The starting design is a helical minibinder of 67 residues, modelled against a UpxY family transcription antiterminator from Prevotellaceae.

Target sequence: MLNKNESVSLSKGQSPGESSPSSSVLKNIMSLRSVQNGVSPDYVSKSCADNSTDSILNKNNPTASSTANVEEAVWFLMRAAYGKEKKAKDFLEAKGIKTFLPLQTQTYIYKGKKKHRQVSLIPNFLFVKSSEEEMKQYIGKGELDFFHHYYVPHKDDRGRPLGKNGIKPLVIPTCQMESFIRWNEISDDNKLFVADDKIKFAKNDVVKIVDGKFAGLEGYVCRIKGQSRIGIVVNGVGTIFTAYIPKCMLKKI

Starting binder: SVREMAREIVEKYGLTKDELILVAQAMLDWLPRNPEKRRLYKEEFGKDVRKEIDEVFREYLKAVEAQ

The two are predicted to dock like this:
């Protein structure tokens, strides 16, 4: 039977769109005016993504915020207005820029016959591996005038703006993106995506999948509708879940 | 309307352009979960609320990103 988001709602009713728009707006204003960062670094592979590349240059370029600088390519979440994420993908890939457009299979019935089509998993979004400097020449201009970074707050512990404007582009750790891309490529009707990256996992339940179609993925053992699955956080975006994984395919790590 | 509401929010709460960008993002994230309110807005104002929020959002983004 369908296992769409019902089991996740048991994890504390994290449905942020149920209240009125005024309530949501006020909550975001309060978050902007204070240091309220709910993202836990416990499960973020931030050091993994940064440590595998030029960490020495990062130490030697501490004030690159105001001048031209060399930035390593990172994964950005980008917003494409009007459902034009495919147009942005085609344009950027023609420029040699790596992108990821996650898809899902939508099943529908037309004239009594079961049909399938591929649709965006997260409408109006595209993931792009680039630098801020490289993207600056394309975003909000010309062919991509509909295409912008997704922003998050960039503030210190007291809520004071850091960097240029107190916001920064959302960057997703490379290891999480690699898992997301791999997960998306695996065909399985029982995979799940939940637009909630704040799901709490016990640290003791970290495993690697060593067999089956999901082999190589690492994450937290969790239970959704009575089925054991592996959950992997994608910071700022959501959580992906495998189908049921028997214990014999898991190695505790 | 959305533009009038955005203007009133800026004046009432003293939001910066950057803060308003984050507010607009939150509203755009909310809309897919509230199709009935989107429909009611169109019935009342004759306009698609999502399109109006996108226009305000892009306007402020262009100002910030041009810096």
């Amino acid at each position: 039977m369908l296992n769409k988001n019902e089991s996740v709602s048991l994890s504390k009713g994290q449905s942020p769109g149920e209240s009125s728009p005024s309530s949501s707006v006020l909550k975001n204003i309060m978050s902007l005016r204070s240091v309220q960062n709910g993202v836990s670094p416990d499960y973020v592979s931030k050091s993994c993504a940064d440590n595998s590349t030029d960490s020495i240059l990062n130490k030697n370029n501490p004030t690159a915020s105001s001048t031209a600088n060399v930035e390593e390519a990172v994964w950005f979440l980008m917003r494409a207005a009007y459902g034009k994420e495919k147009k942005a993908k085609d344009f950027l890939e023609a420029k040699g820029i790596k992108t990821f457009l996650p898809l899902q299979t939508q099943t529908y019935i037309y004239k009594g016959k079961k049909k399938h089509r591929q649709v965006s998993l997260i409408p109006n979004f595209l993931f792009v591996k680039s630098s801020e400097e490289e993207m600056k020449q394309y975003i909000g201009k010309g062919e991509l005038d509909f295409f912008h970074h997704y922003y998050v707050p960039h503030k210190d512990d007291r809520g004071r703006p850091l960097g240029k404007n107190g916001i920064k582009p959302l960057v997703i750790p490379t290891c999480q993106m690699e898992s997301f891309i791999r997960w998306n490529e695996i065909s399985d009707d029982n995979k799940l995506f939940v637009a909630d990256d704040k799901i709490k996992f016990a640290k003791n339940d970290v495993v690697k999948i060593v067999d089956g179609k999901f082999a190589g993925l690492e994450g937290y053992v969790c239970r959704i509708k009575g089925q054991s699955r592996i959950g992997i956080v994608v910071n700022g975006v959501g959580t992906i879940f495998t189908a049921y994984i028997p214990k014999c395919m898991l190695k505790k790590i | 309307s959305v533009r009038e509401m955005a203007r009133e929010i800026v004046e009432k709460y003293g939001l910066t352009k950057d803060e308003l960008i984050l507010v607009a993002q939150a509203m755009l994230d909310w809309l897919p979960r509230n199709p009935e309110k989107r429909r009611l807005y169109k019935e009342e104002f004759g306009k698609d609320v999502r399109k109006e929020i996108d226009e305000v959002f892009r306007e402020y983004l262009k100002a910030v990103e041009a810096q």

The binder's second helix forms the middle of the interface. Its L22 nestles among target L32, Y151, V152, P153 and I167, its Q25 hydrogen-bonds to the backbone of target Y151, and its E19 and D29 form salt bridges with target R33 and R79. Helix 1 rests on target V25 and I29, while helix 4 covers target H148 and Y151.

All structures and outcomes are computed rather than measured, with binding changes reflecting how a structure prediction model scores each variant's interface.

## Step 1: position 25

What does replacing Q with M at binder position 25 do?

Result: The modelled interaction gets weaker, so the start remains the baseline, the best design so far. Glutamine lies against target Y150 and Y151, whereas the variant cannot be placed reliably. Methionine is similar in length but lacks the amide, suggesting that the hydrogen bond to the target backbone matters.

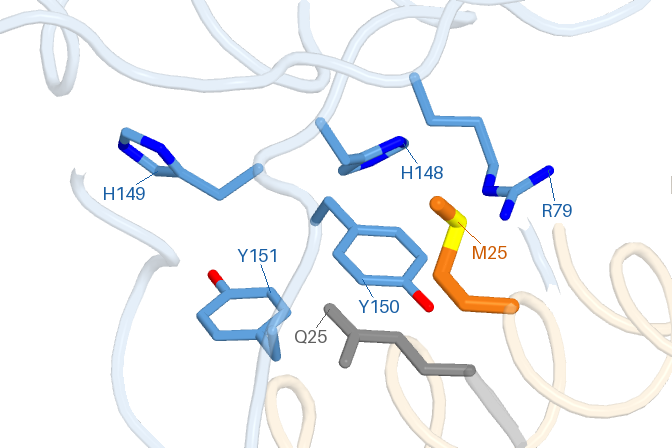
Q to M at position 25 near target Y150 and Y151, with the old side chain gray, the new one orange and target residues blue. Throughout, dashed lines are the polar contacts of just the one model drawn; the description keeps to bonds found in a majority of the models.

## Step 2: position 65

How does E to W at position 65, in helix 4, fare?

Result: The score is about level, and the baseline stays. Glutamate touches target I139 and hydrogen-bonds to H148 and Y151; tryptophan only leans on Y151. The binder shifts, and new contacts, including binder F57 against target H148, may offset the losses.

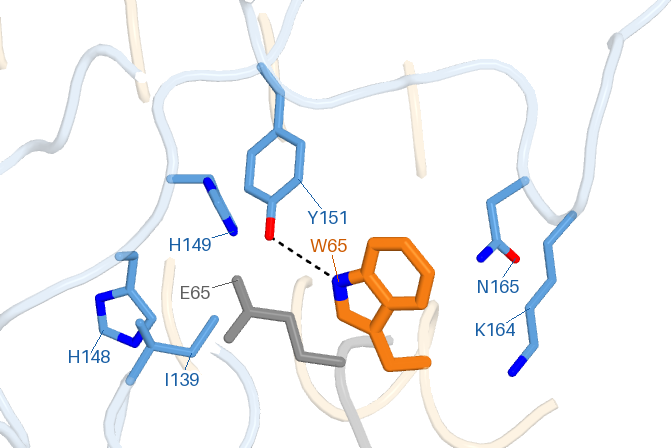
E to W at position 65, with target I139, H148 and Y151.

## Step 3: position 30

What follows from W to D at position 30, in helix 2?

Result: The variant is predicted to bind much more tightly and becomes the baseline. Tryptophan rests on target P21, while aspartate has no lasting partner. The gain may come from the binder resettling: its M5 now meets P21, and its R33 hydrogen-bonds to the backbone of target P123.

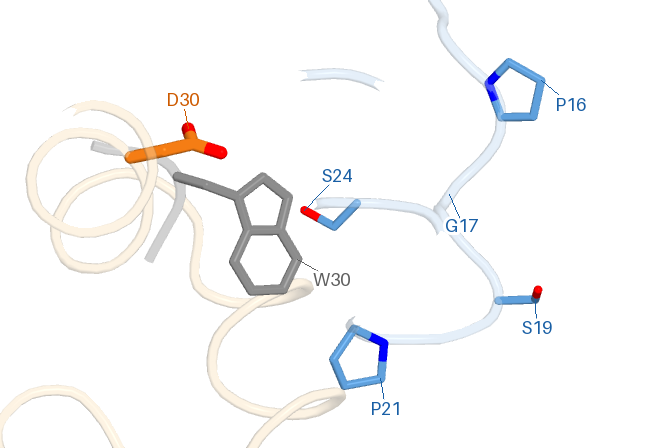
W to D at position 30, with target S19, P21 and S24.

## Step 4: positions 25, 61 and 67

What happens with Q to L at position 25, L to N at position 61 and Q to D at position 67?

Result: The combination is far inferior by the score and is dropped. No dependable binding arrangement emerges. Leucine cannot make glutamine's hydrogen bond, and asparagine offers less nonpolar surface to target H148 and Y151. Binder Q67 only grazes target K164, but the three effects cannot be separated.

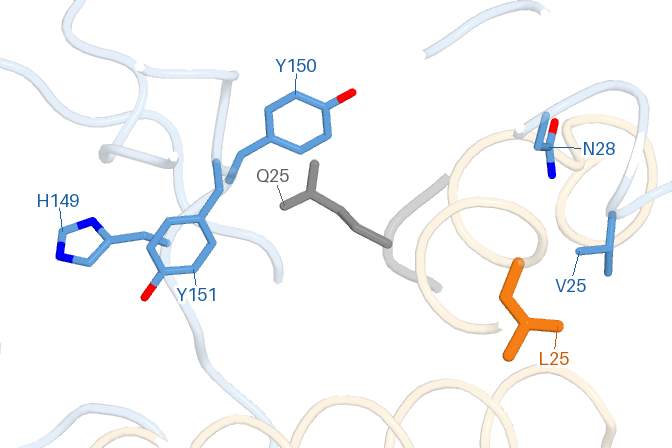
Q to L at position 25, overlaid on the baseline pose near target Y150 and Y151.

## Step 5: positions 19, 25 and 37

How do E to Q at position 19, Q to M at position 25 and K to F at position 37 fare together?

Result: The modelled interaction gets much weaker, and the baseline holds. The variant's placement is uncertain. Besides the amide at 25, it gives up the charges behind two salt bridges, binder E19 to target R33 and binder K37, in helix 3, to target E18. Any of these losses could contribute.

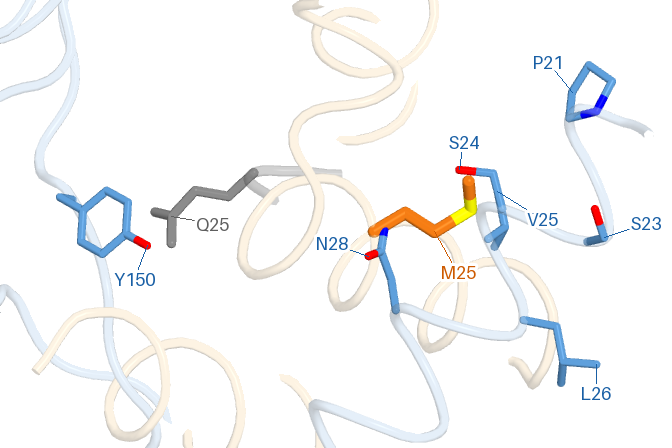
Q to M at position 25, overlaid on the baseline pose near target V25 and Y150.

## Step 6: positions 10, 25 and 33

What about V to L at position 10, Q to M at position 25 and R to G at position 33?

Result: This variant is predicted to bind far more weakly and is set aside, with no clear pose. Binder V10, in helix 1, has no regular target contact. Glycine removes the side chain that reaches target P123 and may loosen helix 2, although methionine at 25 is already suspect.

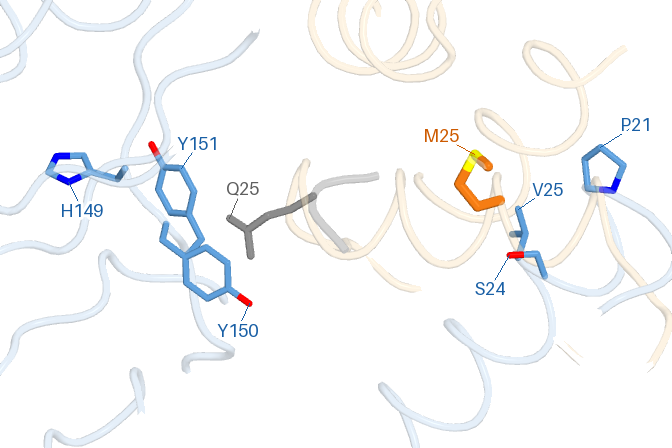
Q to M at position 25, superimposed on the baseline pose beside target Y150 and Y151.

## Step 7: position 28

What is the effect of L to R at position 28, in helix 2?

Result: Arginine is far inferior by the score, so leucine stays. Leucine sits against target R79, and the variant has no reliable placement. A second positive charge beside that arginine probably causes repulsion.

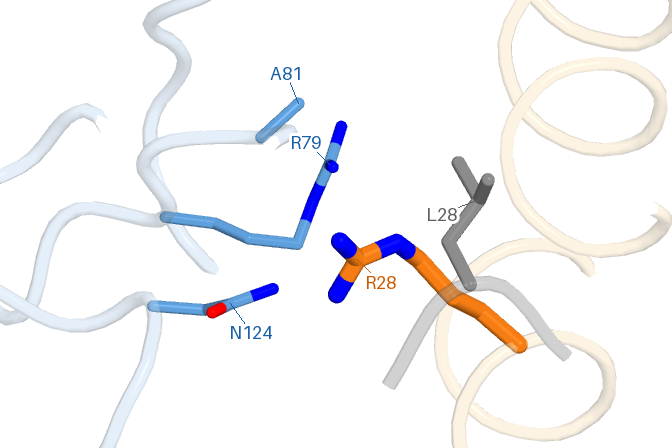
L to R at position 28, overlaid on the baseline pose near target R79, A81 and N124.

## Step 8: positions 22, 25 and 28

How does the design respond to L to T at position 22, Q to M at position 25 and L to Y at position 28?

Result: The modelled interaction weakens greatly, and none is kept. The pose becomes uncertain. Threonine may underfill leucine's largely nonpolar niche, methionine lacks the amide, and tyrosine may crowd target R79, but no single cause is isolated.

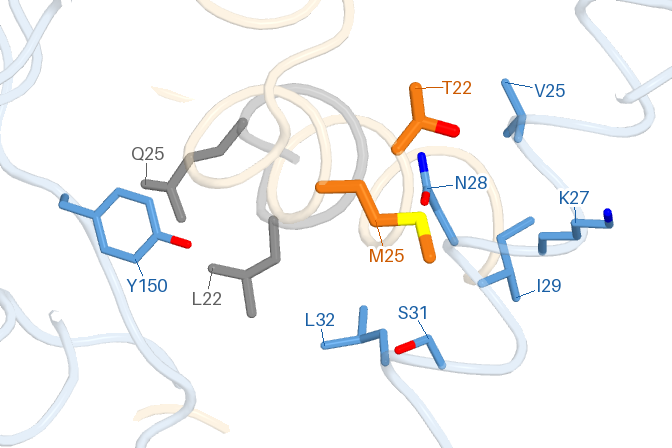
L to T at position 22 and Q to M at position 25, overlaid on the baseline pose near target I29, L32 and Y150.

## Step 9: position 65

What does E to D at position 65 do?

Result: Predicted binding is essentially unchanged, and glutamate stays. In this baseline it only brushes target Y151, and aspartate only brushes target K164, so there seems little to gain or lose.

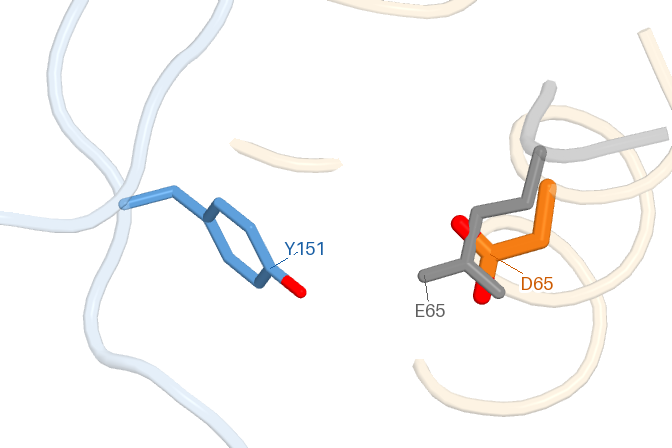
E to D at position 65, with target Y151.

## Step 10: position 19

How does E to D at position 19 compare with the baseline?

Result: It is inferior by the score and is not retained. Glutamate touches target L32 and pairs with target R33. Aspartate pairs with target K155 instead, and the binder shifts, losing its D18 and K37 salt bridges. Reach apparently matters as well as charge.

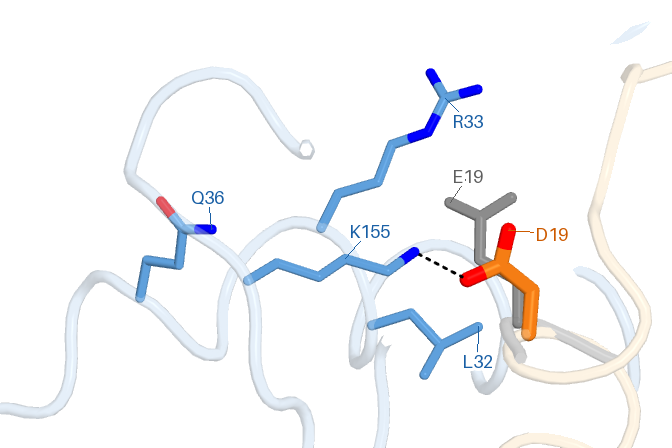
E to D at position 19, with target L32, R33 and K155.

## Step 11: position 25

What comes of Q to S at position 25?

Result: The variant is predicted to bind much more weakly, so glutamine remains. No convincing pose is found. Serine is polar, but probably too short to reach the backbone of target Y151 or cover Y150.

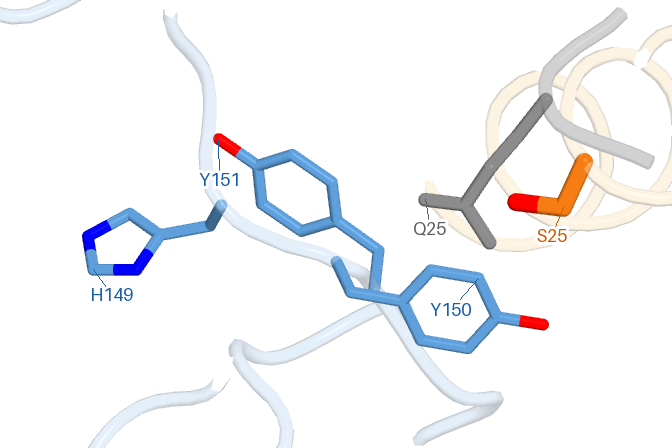
Q to S at position 25, overlaid on the baseline pose near target H149, Y150 and Y151.

## Step 12: position 25

And Q to F at position 25?

Result: The modelled interaction gets far weaker, leaving the baseline in place. The binder again lacks a trustworthy pose. An aromatic ring could in principle suit the target's tyrosines, but it is bulkier than glutamine and cannot supply the hydrogen bond.

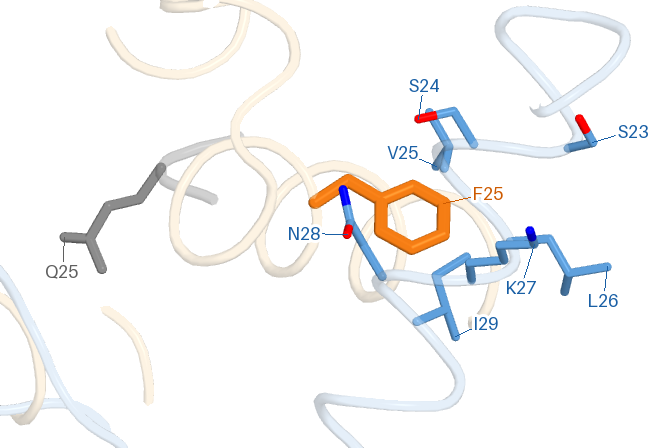
Q to F at position 25, superimposed on the baseline pose near target V25, N28 and I29.

## Step 13: positions 30, 31 and 32

What happens with D to W at position 30, L to Y at position 31 and P to E at position 32?

Result: The trio is superior by the score and becomes the baseline. Where aspartate has no partner, the restored tryptophan skims target E18, so it is not simply incompatible with this site. Neither residue at 31 holds a target contact, while glutamate meets target N124 more fully than proline does. Elsewhere, binder E19 gains a salt bridge to target K155, and binder L40 leaves target S20 and P21. Removing proline may steady helix 2, but the credit belongs to the group.

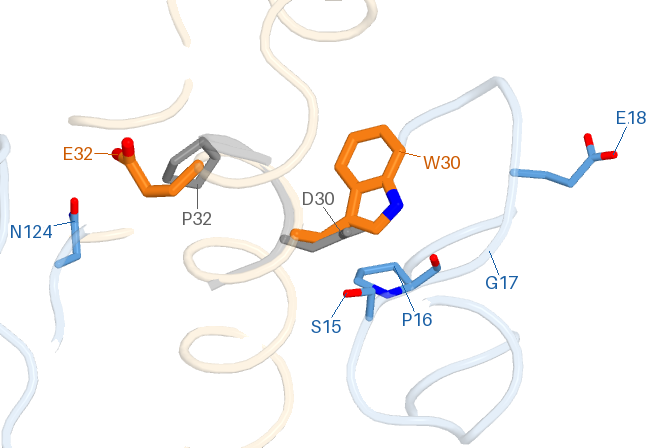
P to E at position 32 and D to W at position 30, with target E18 and N124.

## Step 14: position 32

What does E to Q at position 32 do?

Result: Predicted binding is much weaker, and glutamate is kept. Glutamine still touches target N124 and adds a hydrogen bond to target R79, so the local contacts do not explain the drop. The negative charge may help near R79, or distant losses may matter, including binder E19's bridge to target K155.

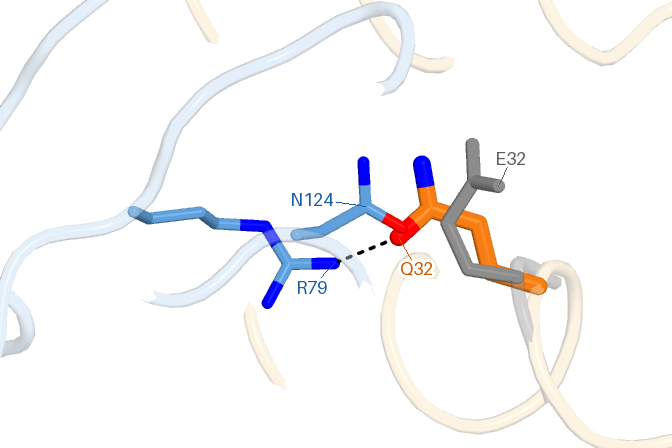
E to Q at position 32, with target R79 and N124.

## Step 15: position 54

How does D to Y at position 54, in helix 4, fare?

Result: The modelled interaction gets stronger, and tyrosine joins the baseline. Aspartate hydrogen-bonds to target Y82. Tyrosine lies against target A81, Y82 and H148, and hydrogen-bonds to H148 and the D145 backbone. Its ring and hydroxyl plausibly suit this partly aromatic, partly polar patch, although the binder also shifts and its E32 leaves target N124.

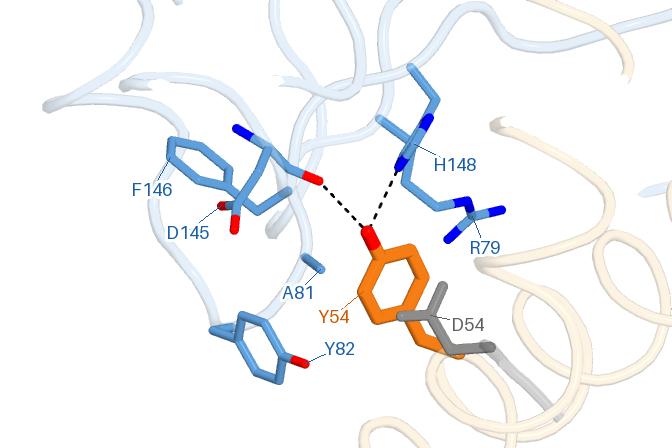
D to Y at position 54, with target A81, Y82, D145 and H148.

## The design and its target

The best design overall: SVREMAREIVEKYGLTKDELILVAQAMLDWYERNPEKRRLYKEEFGKDVRKEIYEVFREYLKAVEAQ

It is far superior to the start by the score, and its interface is predicted with confidence. It carries L to Y at position 31, P to E at position 32 and D to Y at position 54. Position 30 is tryptophan again, and binder Y31 now rests on target P21.

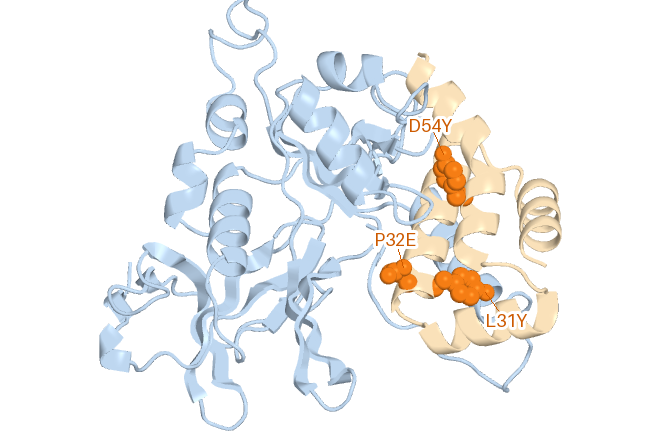
The whole final complex, with the target pale blue, the binder pale orange and side chains that differ from the start as orange spheres.

The predictions favor a binder anchored by helix 2, with glutamine at 25 for the backbone of target Y151, leucine at 22 for the neighboring nonpolar niche, and leucine at 28 against target R79. Acidic side chains surround this core: binder E19 and D29 pair with target R33 and R79, and glutamate is preferred to glutamine at 32. On the flanks, binder M5, I9 and Y13 cover the target helix from P21 to I29, while binder Y54 and L61 cover the aromatic surface around target H148. Position 65 appears more tolerant.

The predictions disfavor exchanging glutamine at 25 for a nonpolar or much shorter side chain, placing arginine at 28, shortening the acid at 19 and neutralizing the one at 32.